The binder covered a mostly helical face of a methyltransferase from a Candidatus Woesearchaeota archaeon, where aromatic and aliphatic side chains lay next to a loop and among several charged groups. The binder was a 77-residue miniprotein that met this face with two helices and the loop between them. All structures and outcomes here were computed, so each verdict reflects a model's prediction and not a bench measurement.

Target sequence: MKLHLGCGKRSIPGFIHIDKDPYAHLDYQRDIKDLSIFENNSVDLIYSCHCFNYLDDDEAKIALKEWHRALKRGGILRIAVPDFAAIVEAYLKFKDLKLLKRLITGYYKSKSDVDYHRAVYDEKTLSNLLLECGFSRVLKYDWRRTSHADHDDYSQAYLPHMDKEHGLHMSLNLEAVK

Starting binder: GLSAAERAALARDTRDLRRIARELRKMLRRLRAEPDAGSPESREMQRKTRAILRVVLERLRENAAIASGRGPAFRRQ

Here is the predicted structure of the unmutated complex.
Amino acid sequence: MKLHLGCGKRSIPGFIHIDKDPYAHLDYQRDIKDLSIFENNSVDLIYSCHCFNYLDDDEAKIALKEWHRALKRGGILRIAVPDFAAIVEAYLKFKDLKLLKRLITGYYKSKSDVDYHRAVYDEKTLSNLLLECGFSRVLKYDWRRTSHADHDDYSQAYLPHMDKEHGLHMSLNLEAVK
Amino acid sequence: GLSAAERAALARDTRDLRRIARELRKMLRRLRAEPDAGSPESREMQRKTRAILRVVLERLRENAAIASGRGPAFRRQ
């Protein structure tokens, strides 16, 4: 059983698709912090791509503890968020304050609301948070080696735009084990 | 003076810059509190983060001057 949390319009074959906003392909329309429909230790993989960063510090802990509960022992959380270290490098390289604002604060508009990033992560801060919430063996993952590499999303974001061969990888992509 | 649209854009820009400054300060606190805060890698990250924070704070001061009618034409020497 594989969950794609905060999937938006994206559909990856073999995943159960969950988002709080309505999309035709969703299996469940739910807040990603609430997986109560899944039993303890029932999920093999949770994939969250550039949605976790919209949670504030308290909400982030609630979500991670719930995701940990739902995962099987040995189950994997695959999580991608904007990479603060990469954002710093991008600003120093391009000296573009408009770009920095977009990367740090984000911008998300649903039919009913506008939302912004509420937390910023680098590898160490996200790894420590994952460990604090009960996960282990936190490592970077290579999006090219996933089963969903052919489904483009923000885990594959580079600067300059679409320069996946020579560009700066803008996403912090971690896997953690229950 | 500033048009209503210009005033709204300036307010939005200022709000966004304040959010960025808050996140940069939070990141600096985290980096300084870590056991390896003295490592070369951590020191470099702290330095880069402080440099970016300084630019954000300078822009916030410029926005405040524009909003009060002391815009860029009154640049400090």

Each mutant was built on, and compared with, the best design up to that point, which I call the reference.

## Mutant 1: M27L/D36N/K48H

In the starting binder, Met27 on helix 1 lay against the target's Phe84, Val120 and Tyr121. Asp36 in the loop paired with target Lys124, and Lys48 on helix 2 crossed target Val88 and Leu92 to form a salt bridge with Glu89. Once these swaps were made, the predicted interaction was severely undermined. The model could not place the mutant reliably. Giving up charge pairs while reshaping a hydrophobic contact may have been too much, but no single swap could be blamed.

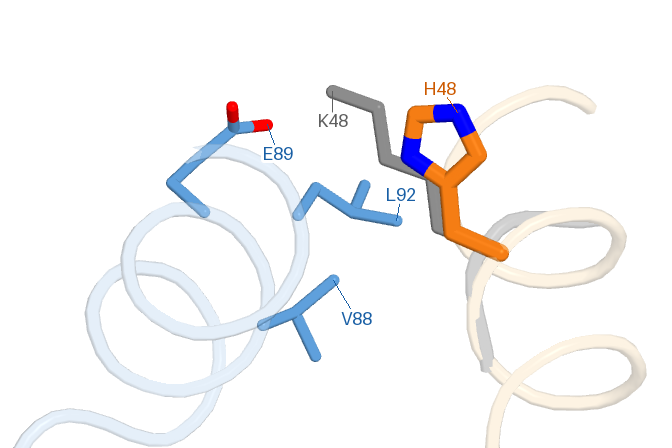
K48H laid onto the reference pose near target Val88, Glu89 and Leu92, with the old side chain gray, the new one orange and target residues blue. The close-ups each come from a single predicted structure, whose polar contacts are dashed; the description keeps to bonds found in a majority of the models.

## Mutant 2: K26I

Binder Lys26, on helix 1, formed a salt bridge with target Asp57. The K26I mutant came out likely to bind about as tightly as the reference, and was not kept. Ile26 only grazed target Arg118. Elsewhere, binder Asp13 and Leu17 let go of target Lys101, while binder Asp16 paired with target Arg102. The Lys26 bridge seemed dispensable, perhaps because binder Arg30 also engaged Asp57.

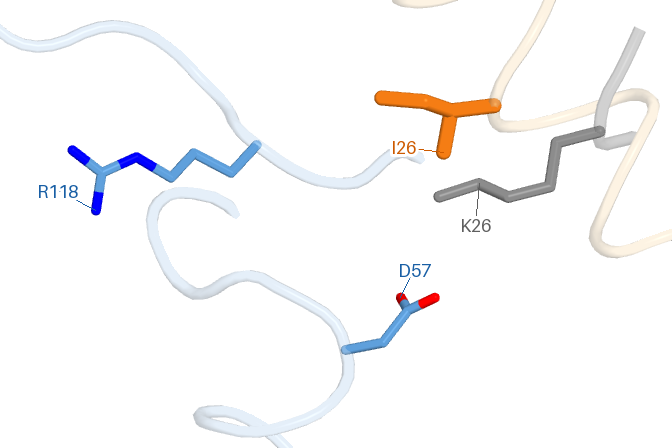
K26I with target Asp57 and Arg118.

## Mutant 3: D16P

Here the swap fell on binder Asp16, which rested against target Lys101 from within helix 1. Predicted binding was sharply diminished, and no dependable pose emerged. Proline lacks the backbone NH that a helix needs for hydrogen bonding, so it probably distorted a helix that supplied much of the interface.

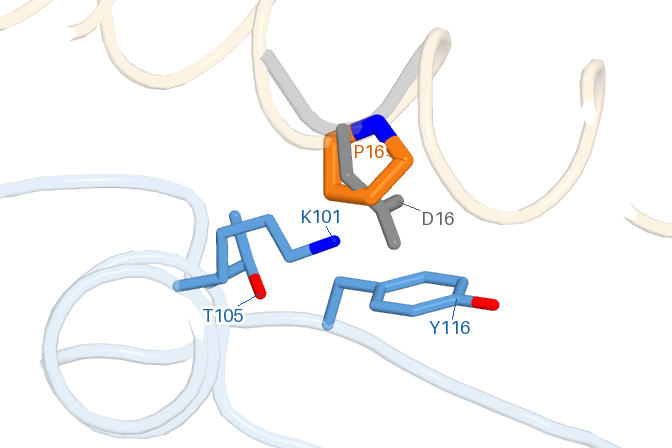
D16P laid onto the reference pose near target Lys101, Thr105 and Tyr116.

## Mutant 4: L31Y

Binder Leu31, near the end of helix 1, only brushed target Asp122. Against the target, the L31Y mutant was predicted to perform far better, and it became the reference. Tyr31 packed against target Phe84 and Asp122 and hydrogen-bonded to the latter, although binder Met45 lost touch with Phe84. Tyrosine plausibly suited this spot because it offered a ring to the aromatic neighbor and a hydroxyl to the acidic one.

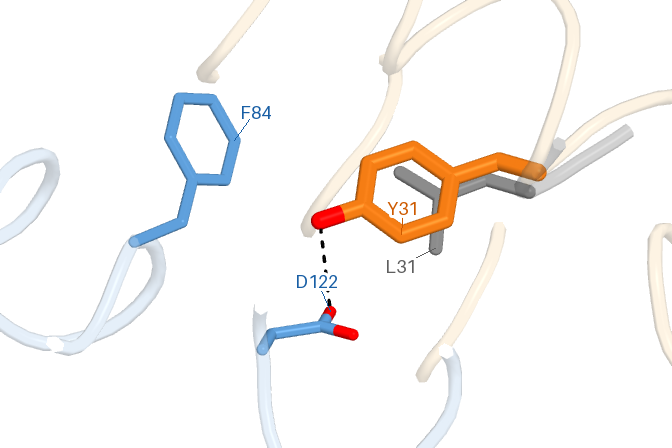
L31Y with target Phe84 and Asp122.

## Mutant 5: A51E

Binder Ala51, on helix 2, had no consistent contact with the target. With A51E in place, the modelled interaction was greatly weakened, so the swap was dropped. Glu51 made no lasting contact either, and the contacts did not explain the loss.

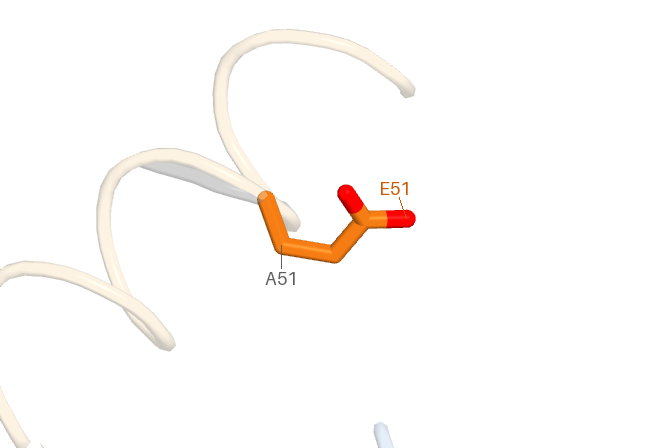
A51E, with no target residue near enough to draw.

## Mutant 6: D13Q/D36Y/V55L

Binder Asp13 on helix 1 and Asp36 in the loop formed salt bridges with target Lys101 and Lys124, respectively, while Val55 on helix 2 skimmed target Tyr91. This mutant was predicted to bind much more loosely than the reference and was set aside.

Gln13 no longer held the target. Tyr36 packed against target Lys124 and Asn128, hydrogen-bonding to the backbone of the former and to Asn128, and Leu55 settled on Tyr91. The new contacts may have failed to repay the lost charge pairs, though the swaps were not tested separately.

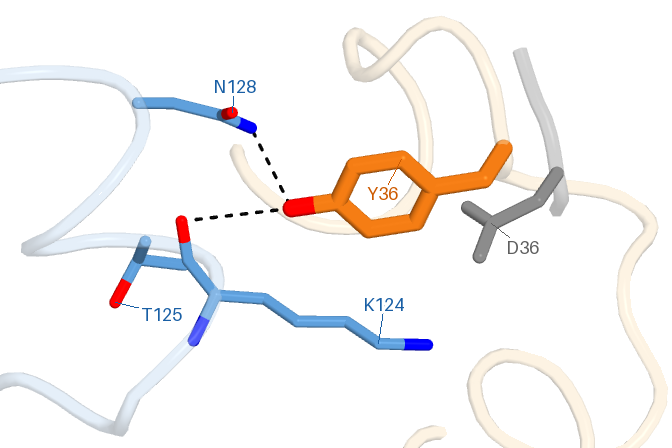
D36Y with target Lys124, Thr125 and Asn128.

## Mutant 7: K48V

Here only binder Lys48 changed, the residue that lay over target Val88 and Leu92 and paired with Glu89. Computed binding fell steeply, and the lysine stayed. Val48 still touched Val88 and Leu92, but the salt bridge was gone and binder Thr49 came off target Phe84. The site likely preferred a long, positive side chain near Glu89, and valine's poor helix propensity may have added to the cost.

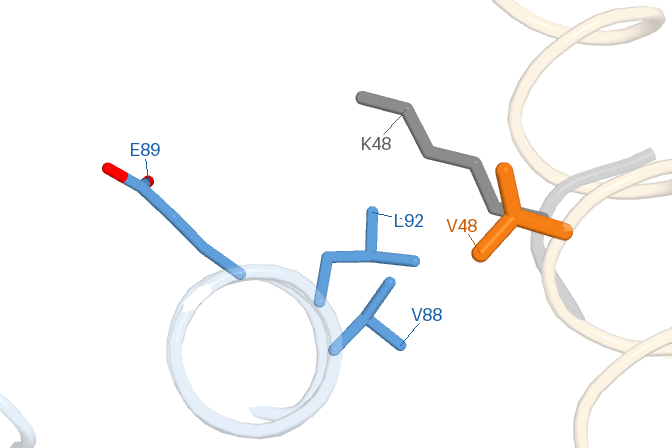
K48V with target Val88, Glu89 and Leu92.

## Mutant 8: E23R/I52Q

Binder Glu23 on helix 1 lay against target Ile104 and Val120, and Ile52 on helix 2 against target Val88 and Tyr91. The double mutant fared far worse than the reference in the prediction, and the model found no convincing placement. Arginine reversed a charge near target Arg118, and glutamine put a polar amide on a hydrophobic patch. Either could have been responsible.

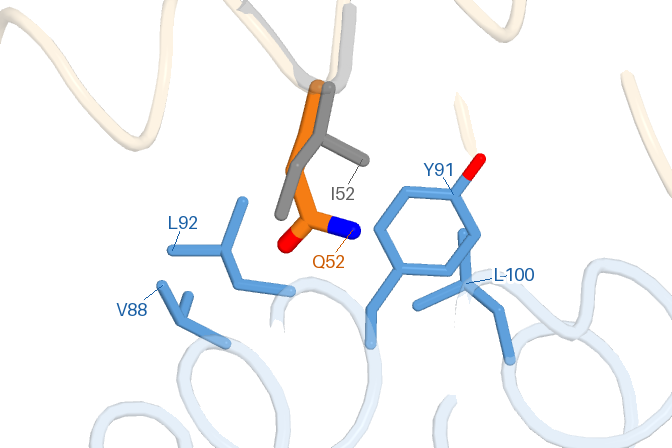
I52Q laid onto the reference pose near target Val88, Tyr91, Leu92 and Leu100.

## Mutant 9: L24I

Binder Leu24, on helix 1, sat against target Phe84. Once L24I was made, the predicted interaction was essentially preserved, and the reference stood. Ile24 kept the Phe84 contact. Binder Ile52 and Val55 picked up target Leu100 and Tyr91, respectively, while binder Ile20 left Leu100. An aliphatic side chain of this size apparently served with either branching.

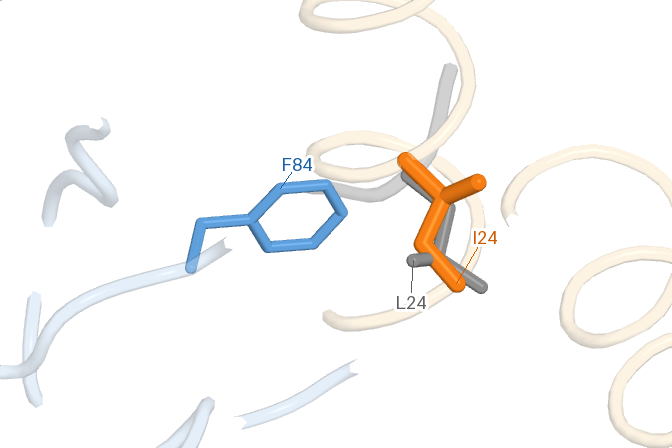
L24I with target Phe84.

## Mutant 10: Y31L/T49V/R59E

Binder Tyr31 touched target Phe84 and hydrogen-bonded to Asp122. On helix 2, Thr49 also met Phe84, and Arg59 lay on target Leu97. The mutant was expected to bind far more weakly than the reference and was discarded.

Leu31 again barely reached Asp122, whereas Val49 and Glu59 kept their predecessors' partners. Undoing the earlier tyrosine gain probably contributed, but the lost hydroxyl at 49 and the charge reversal at 59 could also have mattered.

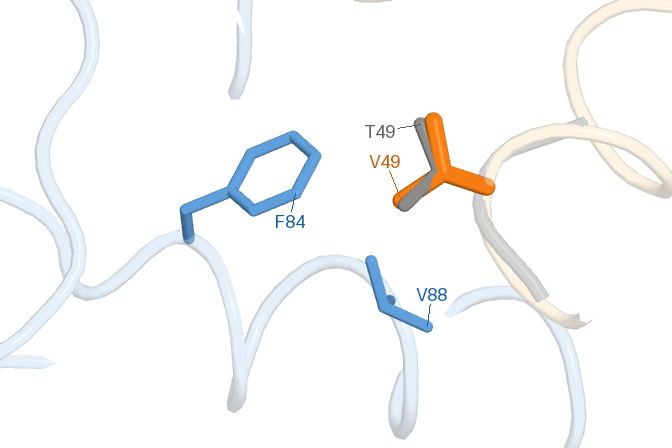
T49V with target Phe84 and Val88.

## Mutant 11: M27Q/Y31H/I52Q

Here the swaps replaced binder Met27 and Tyr31, both against target Phe84 and Asp122, and Ile52, against target Val88 and Tyr91. Predicted binding was drastically reduced, with no trustworthy pose to inspect. Each swap made a packing residue more polar, which likely suited this greasy region poorly. I52Q had now appeared in two such mutants, though never alone.

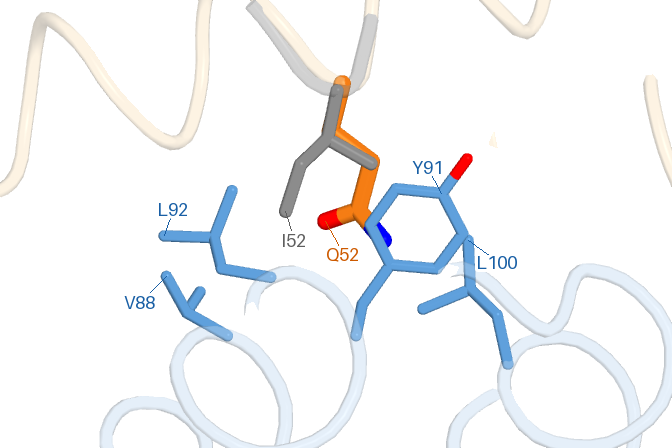
I52Q from this triple mutant laid onto the reference pose near target Val88, Tyr91, Leu92 and Leu100.

## Mutant 12: E23Q/I52V

Binder Glu23 still lay on target Ile104 and Val120, and Ile52 on target Val88 and Tyr91. Against the target, this mutant was predicted to outperform the reference, and both swaps were carried forward.

Gln23 kept its packing and added a hydrogen bond to the backbone of target Arg118. Val52 touched target Tyr91, Leu92 and Leu100, and binder Met45 returned to Phe84. An amide can donate a hydrogen bond where a carboxylate cannot, and valine stayed hydrophobic while perhaps fitting more easily. How the gain divided between them was unknown.

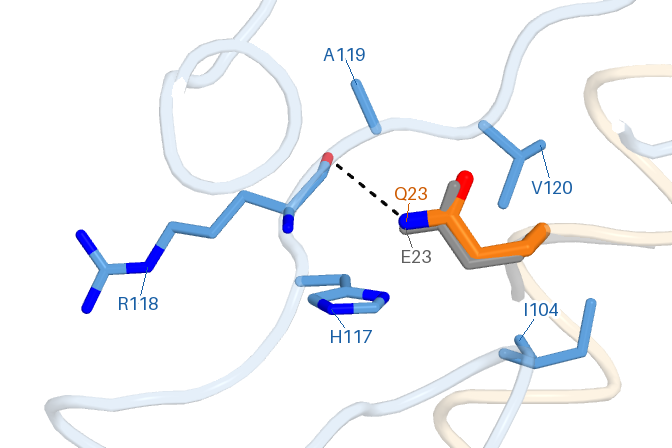
E23Q with target Ile104 and the loop from His117 to Val120.

## Mutant 13: R12Y/Q23S/K48R

Binder Arg12, on helix 1, had no regular target partner. Gln23 packed on target Ile104 and Val120 and bonded to the Arg118 backbone, while Lys48 touched target Leu92 and paired with Glu89. With these swaps made, the modelled interaction held about level, and none was adopted.

Tyr12 stayed off the target, Ser23 retained only Val120, and Arg48 only Leu92. So neither the backbone hydrogen bond nor the Glu89 bridge looked essential. Arginine's length and charge may have preserved something that valine had not at 48.

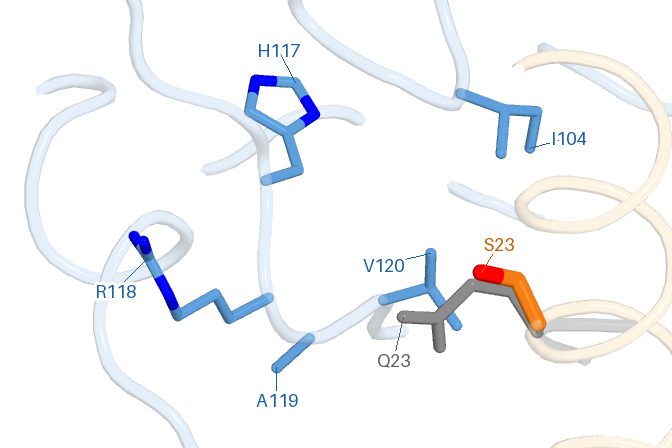
Q23S with target Ile104, Arg118 and Val120.

## Mutant 14: Y31L/E34L

Binder Tyr31 engaged target Phe84 and Asp122, and Glu34 in the loop leaned on target Lys124. The mutant came out likely on par with the reference, which remained in place.

Leu31 shifted to target Thr125, and Leu34 packed on target Lys124 and Asn128. Smaller contacts also reshuffled, with binder Met27 reaching target Tyr121 and binder Arg30 leaving Thr125. Given how much tyrosine had helped earlier, Leu34 may have offset its removal, or the changes at 23 and 52 may have made it less important.

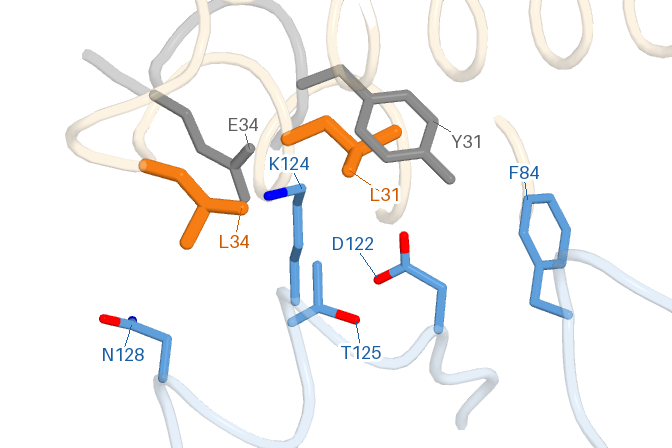
Y31L/E34L with target Phe84, Asp122, Lys124, Thr125 and Asn128.

## Mutant 15: I20V/E34M/L57E

Here the swaps involved binder Ile20 on helix 1, which touched target Leu100, Lys101, Ile104 and Thr105; Glu34, beside target Lys124; and Leu57 on helix 2, with no steady target contact. Predicted binding was enhanced, and this mutant became the reference.

Val20 kept its partners except Thr105, Met34 lay along target Lys124 and Thr125, and Glu57 stayed clear of the target. Methionine may have packed well against the hydrocarbon stem of the lysine, in keeping with Leu34 earlier, but no swap was isolated.

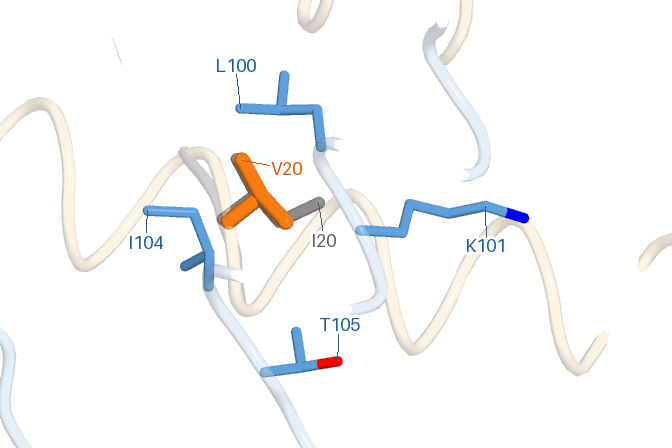
I20V with target Leu100, Lys101, Ile104 and Thr105.

## Mutant 16: M27F/Y31W

Binder Met27 nestled among target Phe84, Val120, Asp122 and Thr125, next to Tyr31 on Phe84 and Asp122. In the prediction, this mutant performed worse than the reference and was not retained. Phe27 kept the same neighbors, and Trp31 still hydrogen-bonded to Asp122 but lost Phe84. Two bulkier side chains a helical turn apart may have crowded each other.

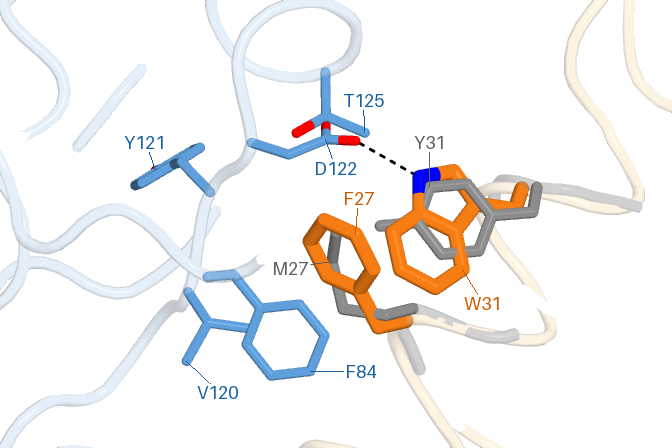
M27F/Y31W with target Phe84, Val120, Tyr121, Asp122 and Thr125.

## Mutant 17: K26A/R30Y/Y31P

Binder Lys26 and Arg30 both paired with target Asp57, and Arg30 also touched target Thr125 and bonded to the Val120 backbone. Tyr31 held Phe84 and Asp122. Once these swaps were made, the predicted interaction was weakened, and the reference was kept.

Ala26 and Pro31 made no lasting contact, while Tyr30 touched Thr125 and hydrogen-bonded to target Asn128. Binder Gln23 lost its hydrogen bond, and Met34 came away from the target. Since Lys26 had been replaceable on its own, the changes at 30 and 31 were the likelier causes.

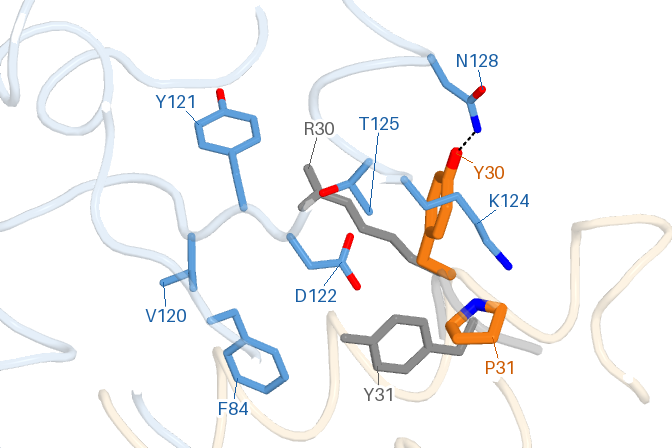
R30Y/Y31P with target Phe84, Val120, Asp122, Thr125 and Asn128.

## The resulting design

The best design overall was mutant 15, carrying I20V/E23Q/L31Y/E34M/I52V/L57E. It had a confidently modelled interface and was predicted to bind far better than the starting binder.

Final binder: GLSAAERAALARDTRDLRRVARQLRKMLRRYRAMPDAGSPESREMQRKTRAVLRVVEERLRENAAIASGRGPAFRRQ

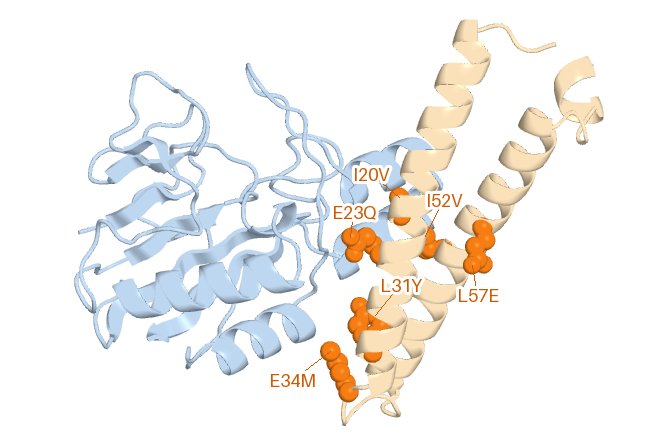
The final complex, with the target pale blue, the binder pale orange and side chains that differ from the start as orange spheres.

The predictions favored a hydrophobic center around target Phe84, supplied by binder Leu24 (or isoleucine), Met27 and Met45, with Thr49 alongside. Tyrosine at binder 31, reaching both Phe84 and Asp122, gave the clearest single gain, although leucine there broke even in a later design carrying Leu34. Small aliphatic residues at binder 20 and 52 suited the target patch of Tyr91, Leu92, Leu100 and Ile104. Gln23 by the target loop and Met34 by target Lys124 also belonged to improved designs, though neither was tested alone.

At the rim, the predictions favored a long, positive side chain at binder 48 near target Glu89. With less certainty, they favored keeping binder Arg30 toward target Asp57, and binder Asp13 and Asp36 toward target Lys101 and Lys124. Binder Lys26 was replaceable. They argued against proline in helix 1, valine at 48 and glutamate at 51, and, on evidence from combined swaps only, against glutamine at 52 or paired bulkier rings at 27 and 31.